Engineer: How does a nanobody grip a mostly helical surface where greasy side chains lie beside charged ones? The target is a colicin D immunity protein domain-containing protein from Actinomycetota.

Target: MGKQWWSSWVLAVTPYGVLLRLLIDGRISGEEFEVVFLPLYKKDSTQWSPEIFDVLDGLFADVDDFCSDPDLLIKVGGIDELELRRRATLAFERLSALAG

Starting nanobody: QVQLVESGGGLVQPGGSLRLSCAASGFIENYPLMNWYRQVPGQGLEWVTSITLVGATAYADSVKGRFTVSRDNPKSTVSLQMNSLKPEDTGVYYCMAIRLDEYPKQHWGQGTQVTVSS

Folding the sequences together gives this model.
């Protein structure tokens, strides 16, 4: 199981898995994640399984709720970078388990 | 249309270094994610490292601290500096890129062989 980390599904979701790892590890900010993730996901026409779709679409909703401006966040709500990173961790774990 | 060409592979002793290069066709700004994978003998394809358009990097645990990925956007190239090479690093190294200006899909190079042997 651990030796076959790249199955056909891992290769199919690898761009999202890599972006998630960069965000989780603090290598990119929430804003940098958003700039790359949104156009990638919006242009992606892959027919995902329902389980993978649920993860990616939920992540899209989380990025849409993300607000990097603490003053604006107080006014309108949403999630900050710490919460985005927590949700990214859950998404990464789910994608890994589904690929796995 | 999309072409990725790897180079720089070869035979090296354990502890040695190699620098791989991947030349991408077209405008590099359309490649938000550039990746290195390797095919190790007797195993499947393994992700090695990635670099985003903004220069953020990620590495597999097995190469962290020994490998450094970089990109030269004006030259449309991505490089992989491999130091402290081990026999288990032996394999065919592939560049993979995602391009967003048409249909976001994985594009693969032909690969370059790296052999680490005494």
């Amino acid at each position: 199981m651990g030796k076959q980390w790249w199955s056909s599904w891992v290769l199919a979701v690898t761009p999202y898995g890599v972006l998630l790892r960069l965000l989780i590890d603090g290598r990119i900010s929430g804003e940098e994640f958003e700039v790359v993730f949104l156009p990638l996901y919006k242009k992606d026409s892959t027919q995902w399984s329902p389980e993978i779709f649920d993860v990616l679409d939920g992540l899209f909703a989380d990025v849409d709720d993300f607000c990097s401006d603490p003053d604006l966040l107080i006014k309108v709500g949403g999630i900050d970078e710490l919460e985005l990173r927590r949700r990214a961790t859950l998404a990464f774990e789910r994608l890994s388990a589904l690929a796995g | 249309q999309v072409q990725l060409v790897e180079s720089g592979g070869g035979l090296v002793q354990p502890g040695g270094s190699l620098r791989l290069s991947c030349a991408a066709s077209g405008f590099i700004e359309n490649y938000p994610l550039m990746n290195w994978y390797r095919q190790v003998p007797g195993q499947g394809l393994e992700w090695v490292t990635s670099i985003t358009l903004v220069g953020a990097t990620a590495y597999a645990d097995s190469v962290k601290g020994r490998f450094t990925v970089s990109r030269d956007n004006p030259k449309s190239t991505v490089s992989l500096q491999m130091n402290s090479l081990k026999p288990e690093d032996t394999g065919v190294y592939y560049c993979m890129a995602i391009r967003l200006d048409e249909y976001p899909k994985q594009h693969w190079g032909q690969g370059t062989q790296v052999t680490v042997s005494s």

Analyst: It has to cover target residues such as L11, P15, V18 and V36 while accommodating E32, K43 and D44. All structures and binding effects here are computed, not measured. Numbering is sequential along each chain, with no antibody scheme.

Engineer: Should L33M/V54F go into affinity maturation?

Analyst: Yes; predicted binding improves greatly, making this the current lead. In CDR1, L33 meets target P15, while the longer methionine also reaches V18 and L19. In CDR2, V54 grazes target E32, whereas phenylalanine lies against E32, V35 and V36. More buried nonpolar surface probably helps, though the pose also shifts and neither swap is tested alone.

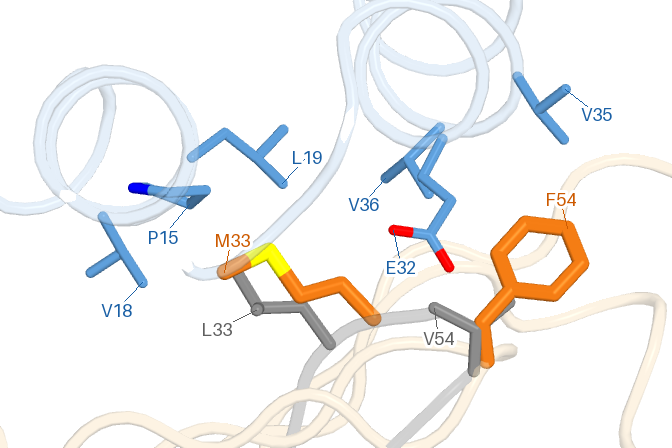
L33M/V54F by target P15, V18, L19, E32, V35 and V36, with old side chains gray, new ones orange and target residues blue. Throughout, dashed lines are the polar contacts of just the one model drawn; some don't hold up in repeat predictions, and the text doesn't count them.

Engineer: Would K105I bind better or worse than the current lead?

Analyst: Better, by prediction, so it is kept. This CDR3 lysine has no stable partner, while isoleucine rests against target K43 and D44. It plausibly covers their carbon portions and removes a positive charge near K43.

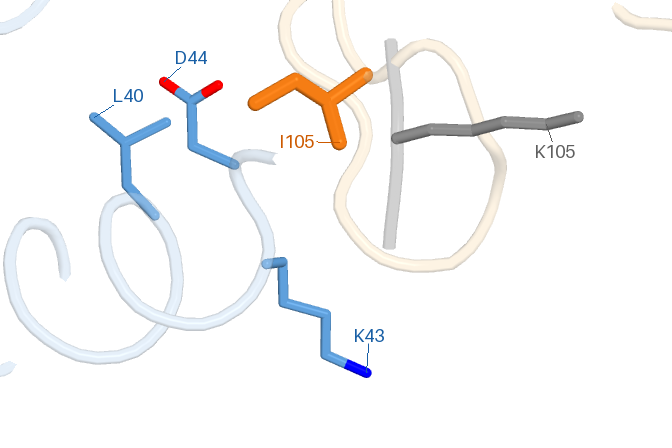
K105I beside target L40, K43 and D44.

Engineer: What's the verdict on T52Q/T57I?

Analyst: Very unfavourable in the model, so the lead stands. In CDR2, T52 skims target L19 and L22, and T57 hydrogen-bonds to target R27. The variant has no reliable placement, leaving no new contacts to interpret.

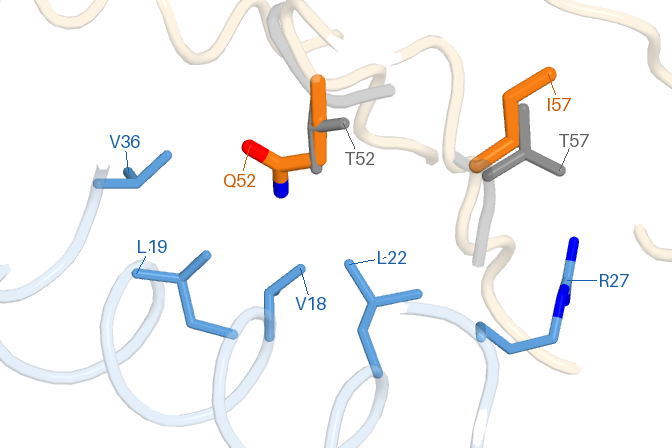
T52Q/T57I near target L19, L22 and R27.

Engineer: Does A56I/I105T tend to improve or spoil binding?

Analyst: It is predicted to spoil it badly, and is dropped. CDR2 residue 56 keeps target L22 and adds I28, but threonine at 105 only brushes target K43 and D44. The lost packing may matter, as may crowding at 56.

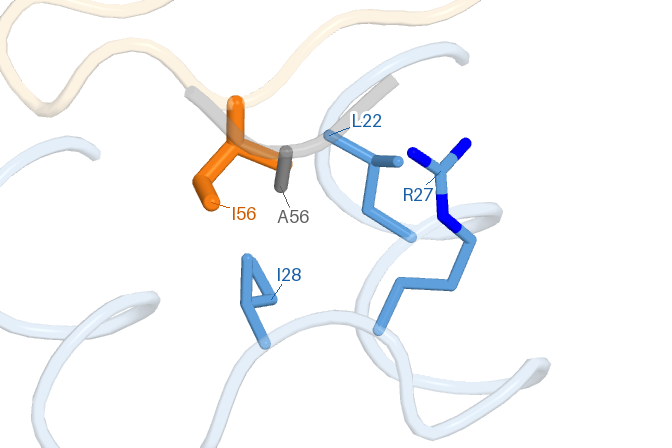
A56I beside target L22, R27 and I28.

Engineer: Does D101S/Q106F belong in the maturation round?

Analyst: No; computed binding falls sharply. In CDR3, D101 has no steady partner and serine just grazes target K43. Q106 hydrogen-bonds to the backbone of target L11, whereas phenylalanine meets P15 and L40. That packing may not repay the lost bond, but both swaps are suspects.

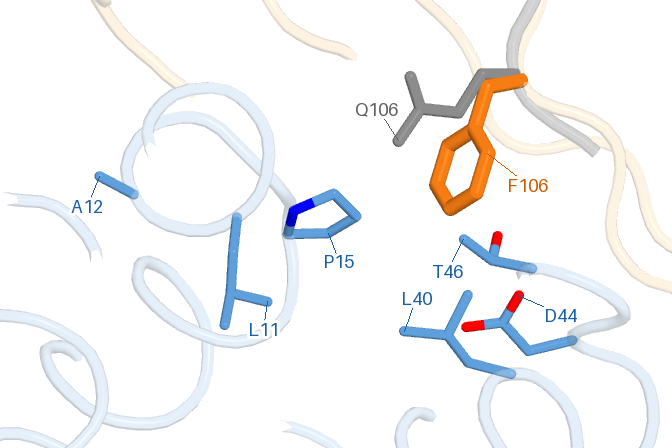
Q106F among target L11, P15 and L40.

Engineer: Is I105T alone better or worse than the lead?

Analyst: Worse, in the prediction. Threonine keeps target K43 but loses D44, suggesting that isoleucine's larger nonpolar surface fits better. The decline is milder than with A56I included, so that swap probably carries its own cost.

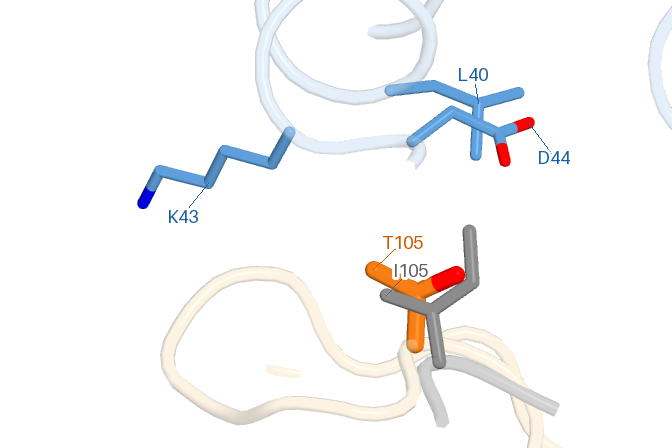
I105T near target L40, K43 and D44.

Engineer: And the verdict on P32L/L100R?

Analyst: Favourable: modelled binding improves, and both swaps join the lead. In CDR1, leucine keeps proline's contact with target V36 and adds P39, while CDR3's R100 has less contact with P39 than L100 does. Binder M33 also gains target V36 as F54 loses it, and I105 gains target L40. Better hydrophobic coverage is plausible, but neither swap can claim it alone.

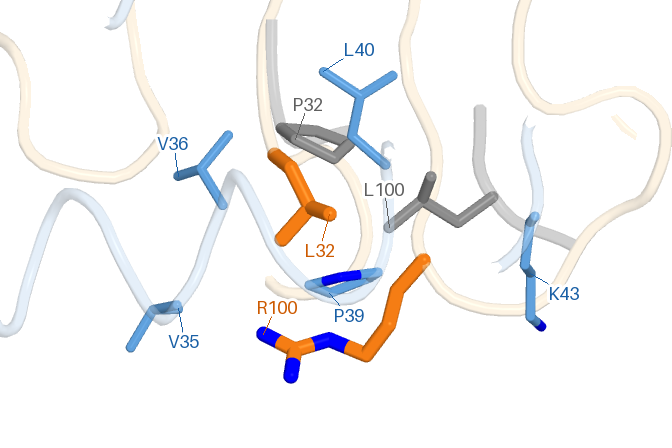
P32L/L100R around target V36, P39 and K43.

Engineer: Does R100N/Y103K help or hurt?

Analyst: Neither, it seems; predicted binding is about level, so the lead stays. Asparagine sits closer to target P39 and hydrogen-bonds to K43. CDR3's K103 leans on target K43, which tyrosine only skims. The cost of stripping water from polar groups may cancel these gains.

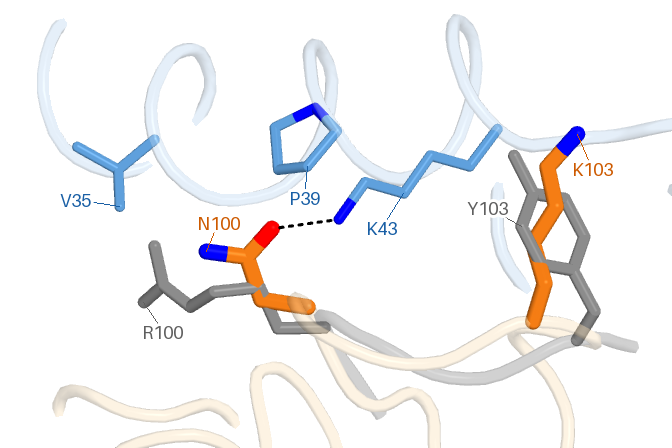
R100N/Y103K beside target P39 and K43.

Engineer: Should I98F go forward?

Analyst: No; it is expected to weaken binding severely. CDR3's I98 bridges target P15 and L40, but phenylalanine holds only P15. The pose shifts and, despite gains elsewhere, binder I105 loses target L40 and K43. The ring probably fits this spot poorly.

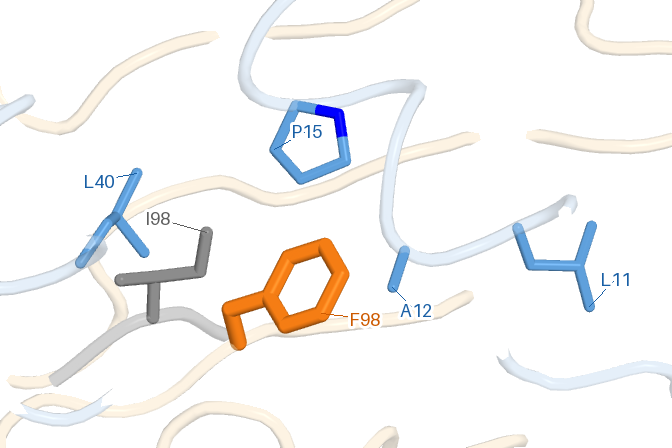
I98F among target L11, P15 and L40.

Engineer: Would L32F/T52K bind better or worse?

Analyst: Far worse, as modelled, with no dependable pose. In the lead, L32 covers target V36 and P39, and T52 lies near target L19 and L22. Both variants lengthening residue 52 lose their placement, hinting at limited room, though each carries another swap.

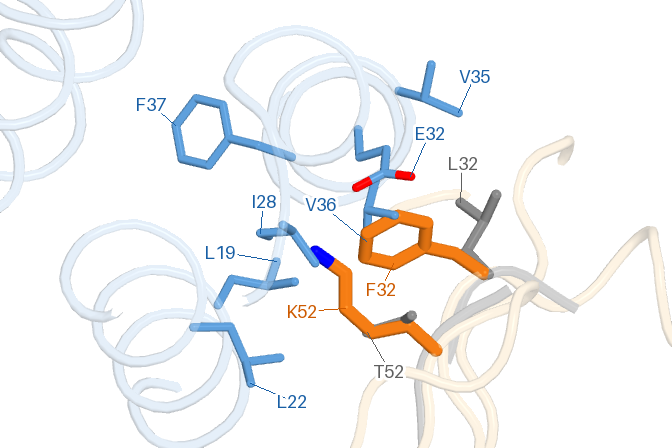
L32F/T52K laid onto the earlier design's pose, near target L19, L22, E32 and V36.

Engineer: What about M33N/F54R?

Analyst: Strongly unfavourable by prediction, and no convincing complex emerges. In the lead, M33 covers target V18, L19 and V36, and F54 covers target E32 and V35. Polar replacements presumably suit that largely greasy surface poorly, even with E32 available to arginine.

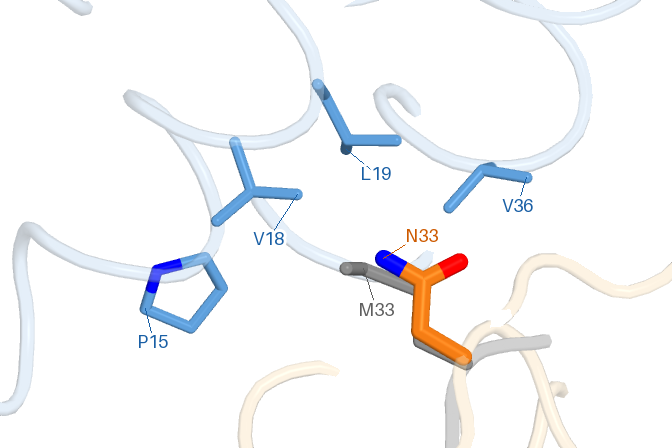
M33N laid onto the earlier design's pose, near target P15, V18, L19 and V36.

Engineer: Does F54D improve or spoil things?

Analyst: It spoils computed binding. Aspartate still touches target E32 but loses V35 and brings two negative charges together. Repulsion and lost packing could both contribute.

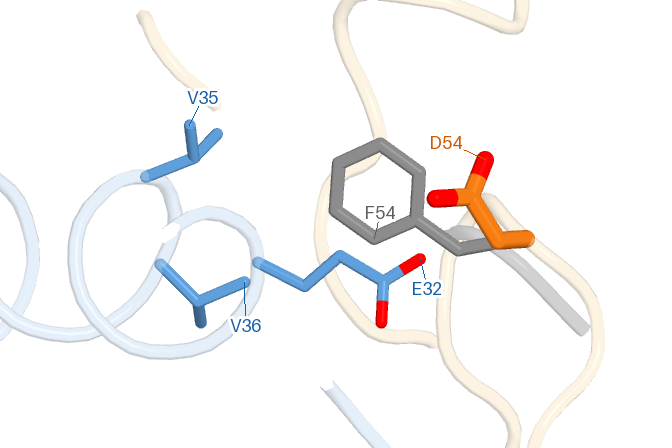
F54D beside target E32, V35 and V36.

Engineer: Is S50T/T57Y worth including?

Analyst: Optional; predicted binding is essentially unchanged, and the lead is retained. In CDR2, T50 firms up serine's faint contact with target V18. Y57 gives up the backbone hydrogen bond to target R27 and merely skims L22 and R27. The effects may offset each other.

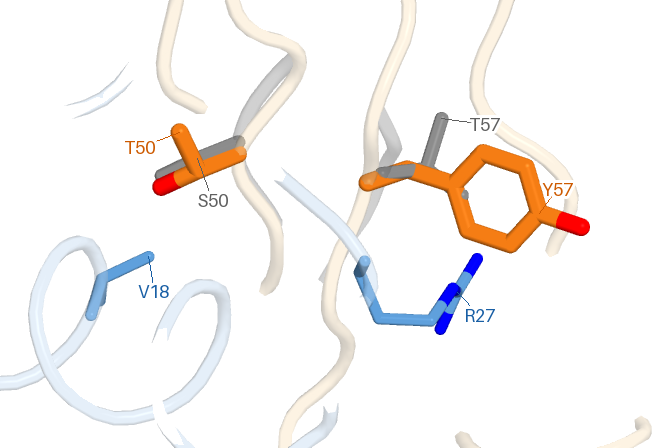
S50T/T57Y near target V18 and R27.

Engineer: How does F54H/I105Y compare with the lead?

Analyst: Its predicted binding is much weaker. Histidine loses target V35 and hardly reaches E32, while tyrosine keeps target L40 and K43 but loses D44. Both may loosen the packing, and their shares cannot be separated.

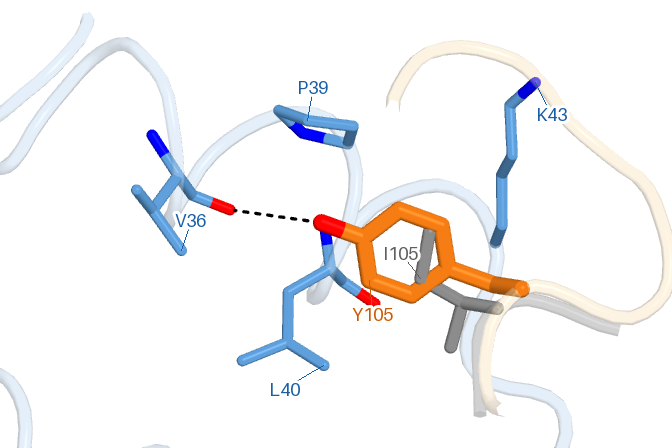
I105Y near target P39, L40 and K43, with the old binder laid onto the new pose.

Engineer: What's the verdict on L32F/T57Q?

Analyst: Unfavourable, with weaker modelled binding. F32 still meets target V36 and P39, and Q57 keeps the backbone bond to target R27, so the contacts don't explain the decline. Because L32F holds a pose here, T52K becomes the likelier culprit in the earlier pairing.

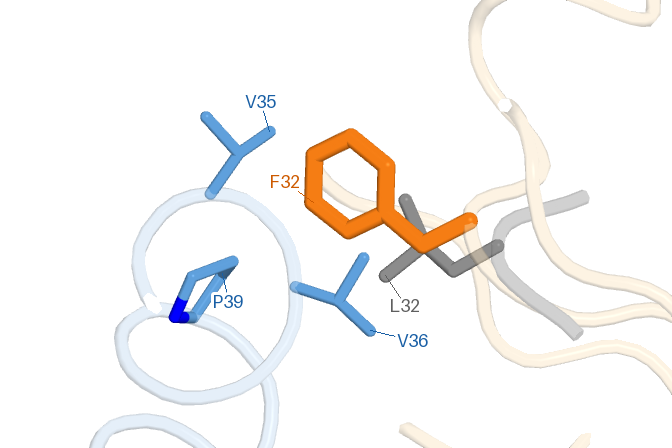
L32F beside target V35, V36 and P39.

Engineer: Does F54L/D101S help or harm binding?

Analyst: It harms it, according to the prediction. Leucine keeps target E32 but not V35, while residue 101 grazes target K43 either way. Every modelled pose with F54 replaced lacks its V35 contact, which suggests the ring's reach matters, although D101S may contribute.

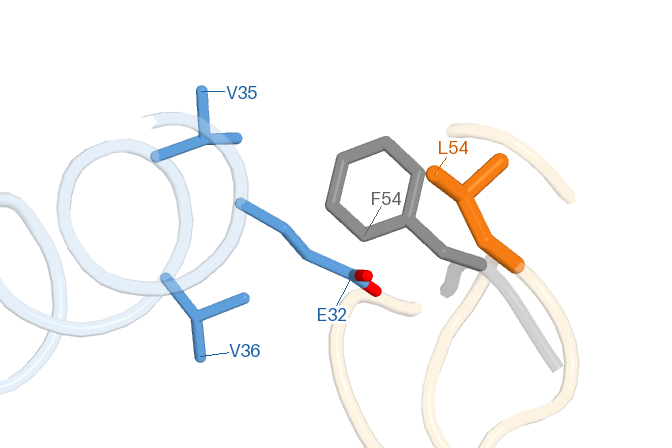
F54L beside target E32, V35 and V36.

Engineer: Should S50N/D101T go into maturation?

Analyst: No; expected binding drops steeply, with no trustworthy pose. The lead's S50 and D101 only brush target V18 and K43, respectively, so its contacts offer little explanation.

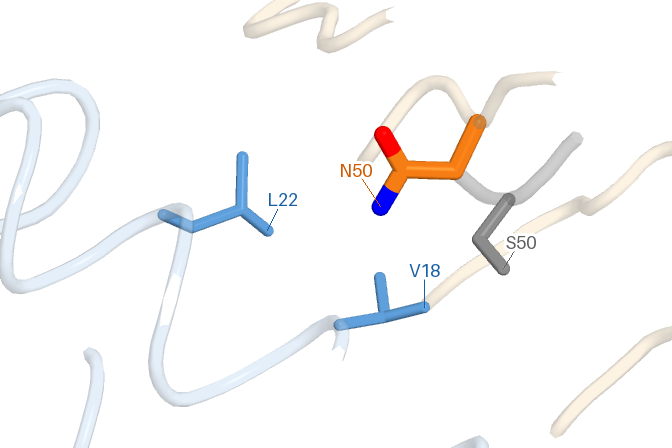
S50N near target V18 and L22.

Engineer: Which design comes out best?

Analyst: The one carrying P32L/L33M/V54F/L100R/K105I. It has a confidently modelled interface and is predicted to bind far better than the start.

Its sequence: QVQLVESGGGLVQPGGSLRLSCAASGFIENYLMMNWYRQVPGQGLEWVTSITLFGATAYADSVKGRFTVSRDNPKSTVSLQMNSLKPEDTGVYYCMAIRRDEYPIQHWGQGTQVTVSS

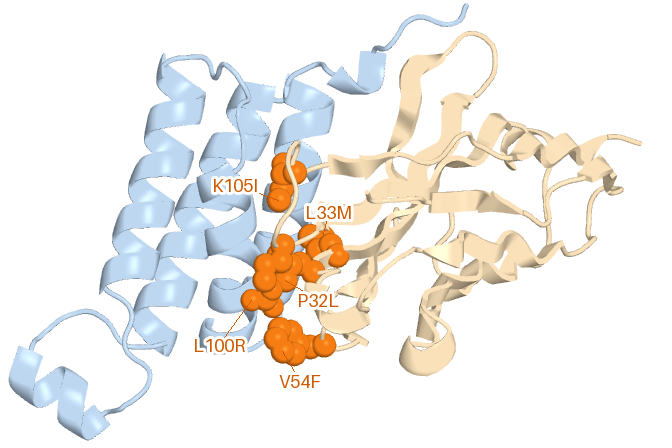
The final complex, with the target pale blue, the binder pale orange and side chains differing from the start as orange spheres.

Engineer: So what does this target want from a binder?

Analyst: The predictions favour nonpolar side chains of the right shape. That means leucine at 32 over target V36 and P39, methionine at 33 over V18, L19 and V36, and phenylalanine at 54 against E32 and V35. In CDR3, they favour isoleucine at 98 across target P15 and L40, and at 105 against L40, K43 and D44. Binder framework residues Y37, L45, W47 and W108 cover target W6, L11, T14 and V18, while binder A56 meets L22 and T57 bonds to R27.

They argue against aspartate at 54, phenylalanine at 98, and lysine or threonine at 105. Less certainly, since the evidence comes from paired swaps, they discourage enlarging 52 or 56, making 33 polar, or replacing Q106 with phenylalanine.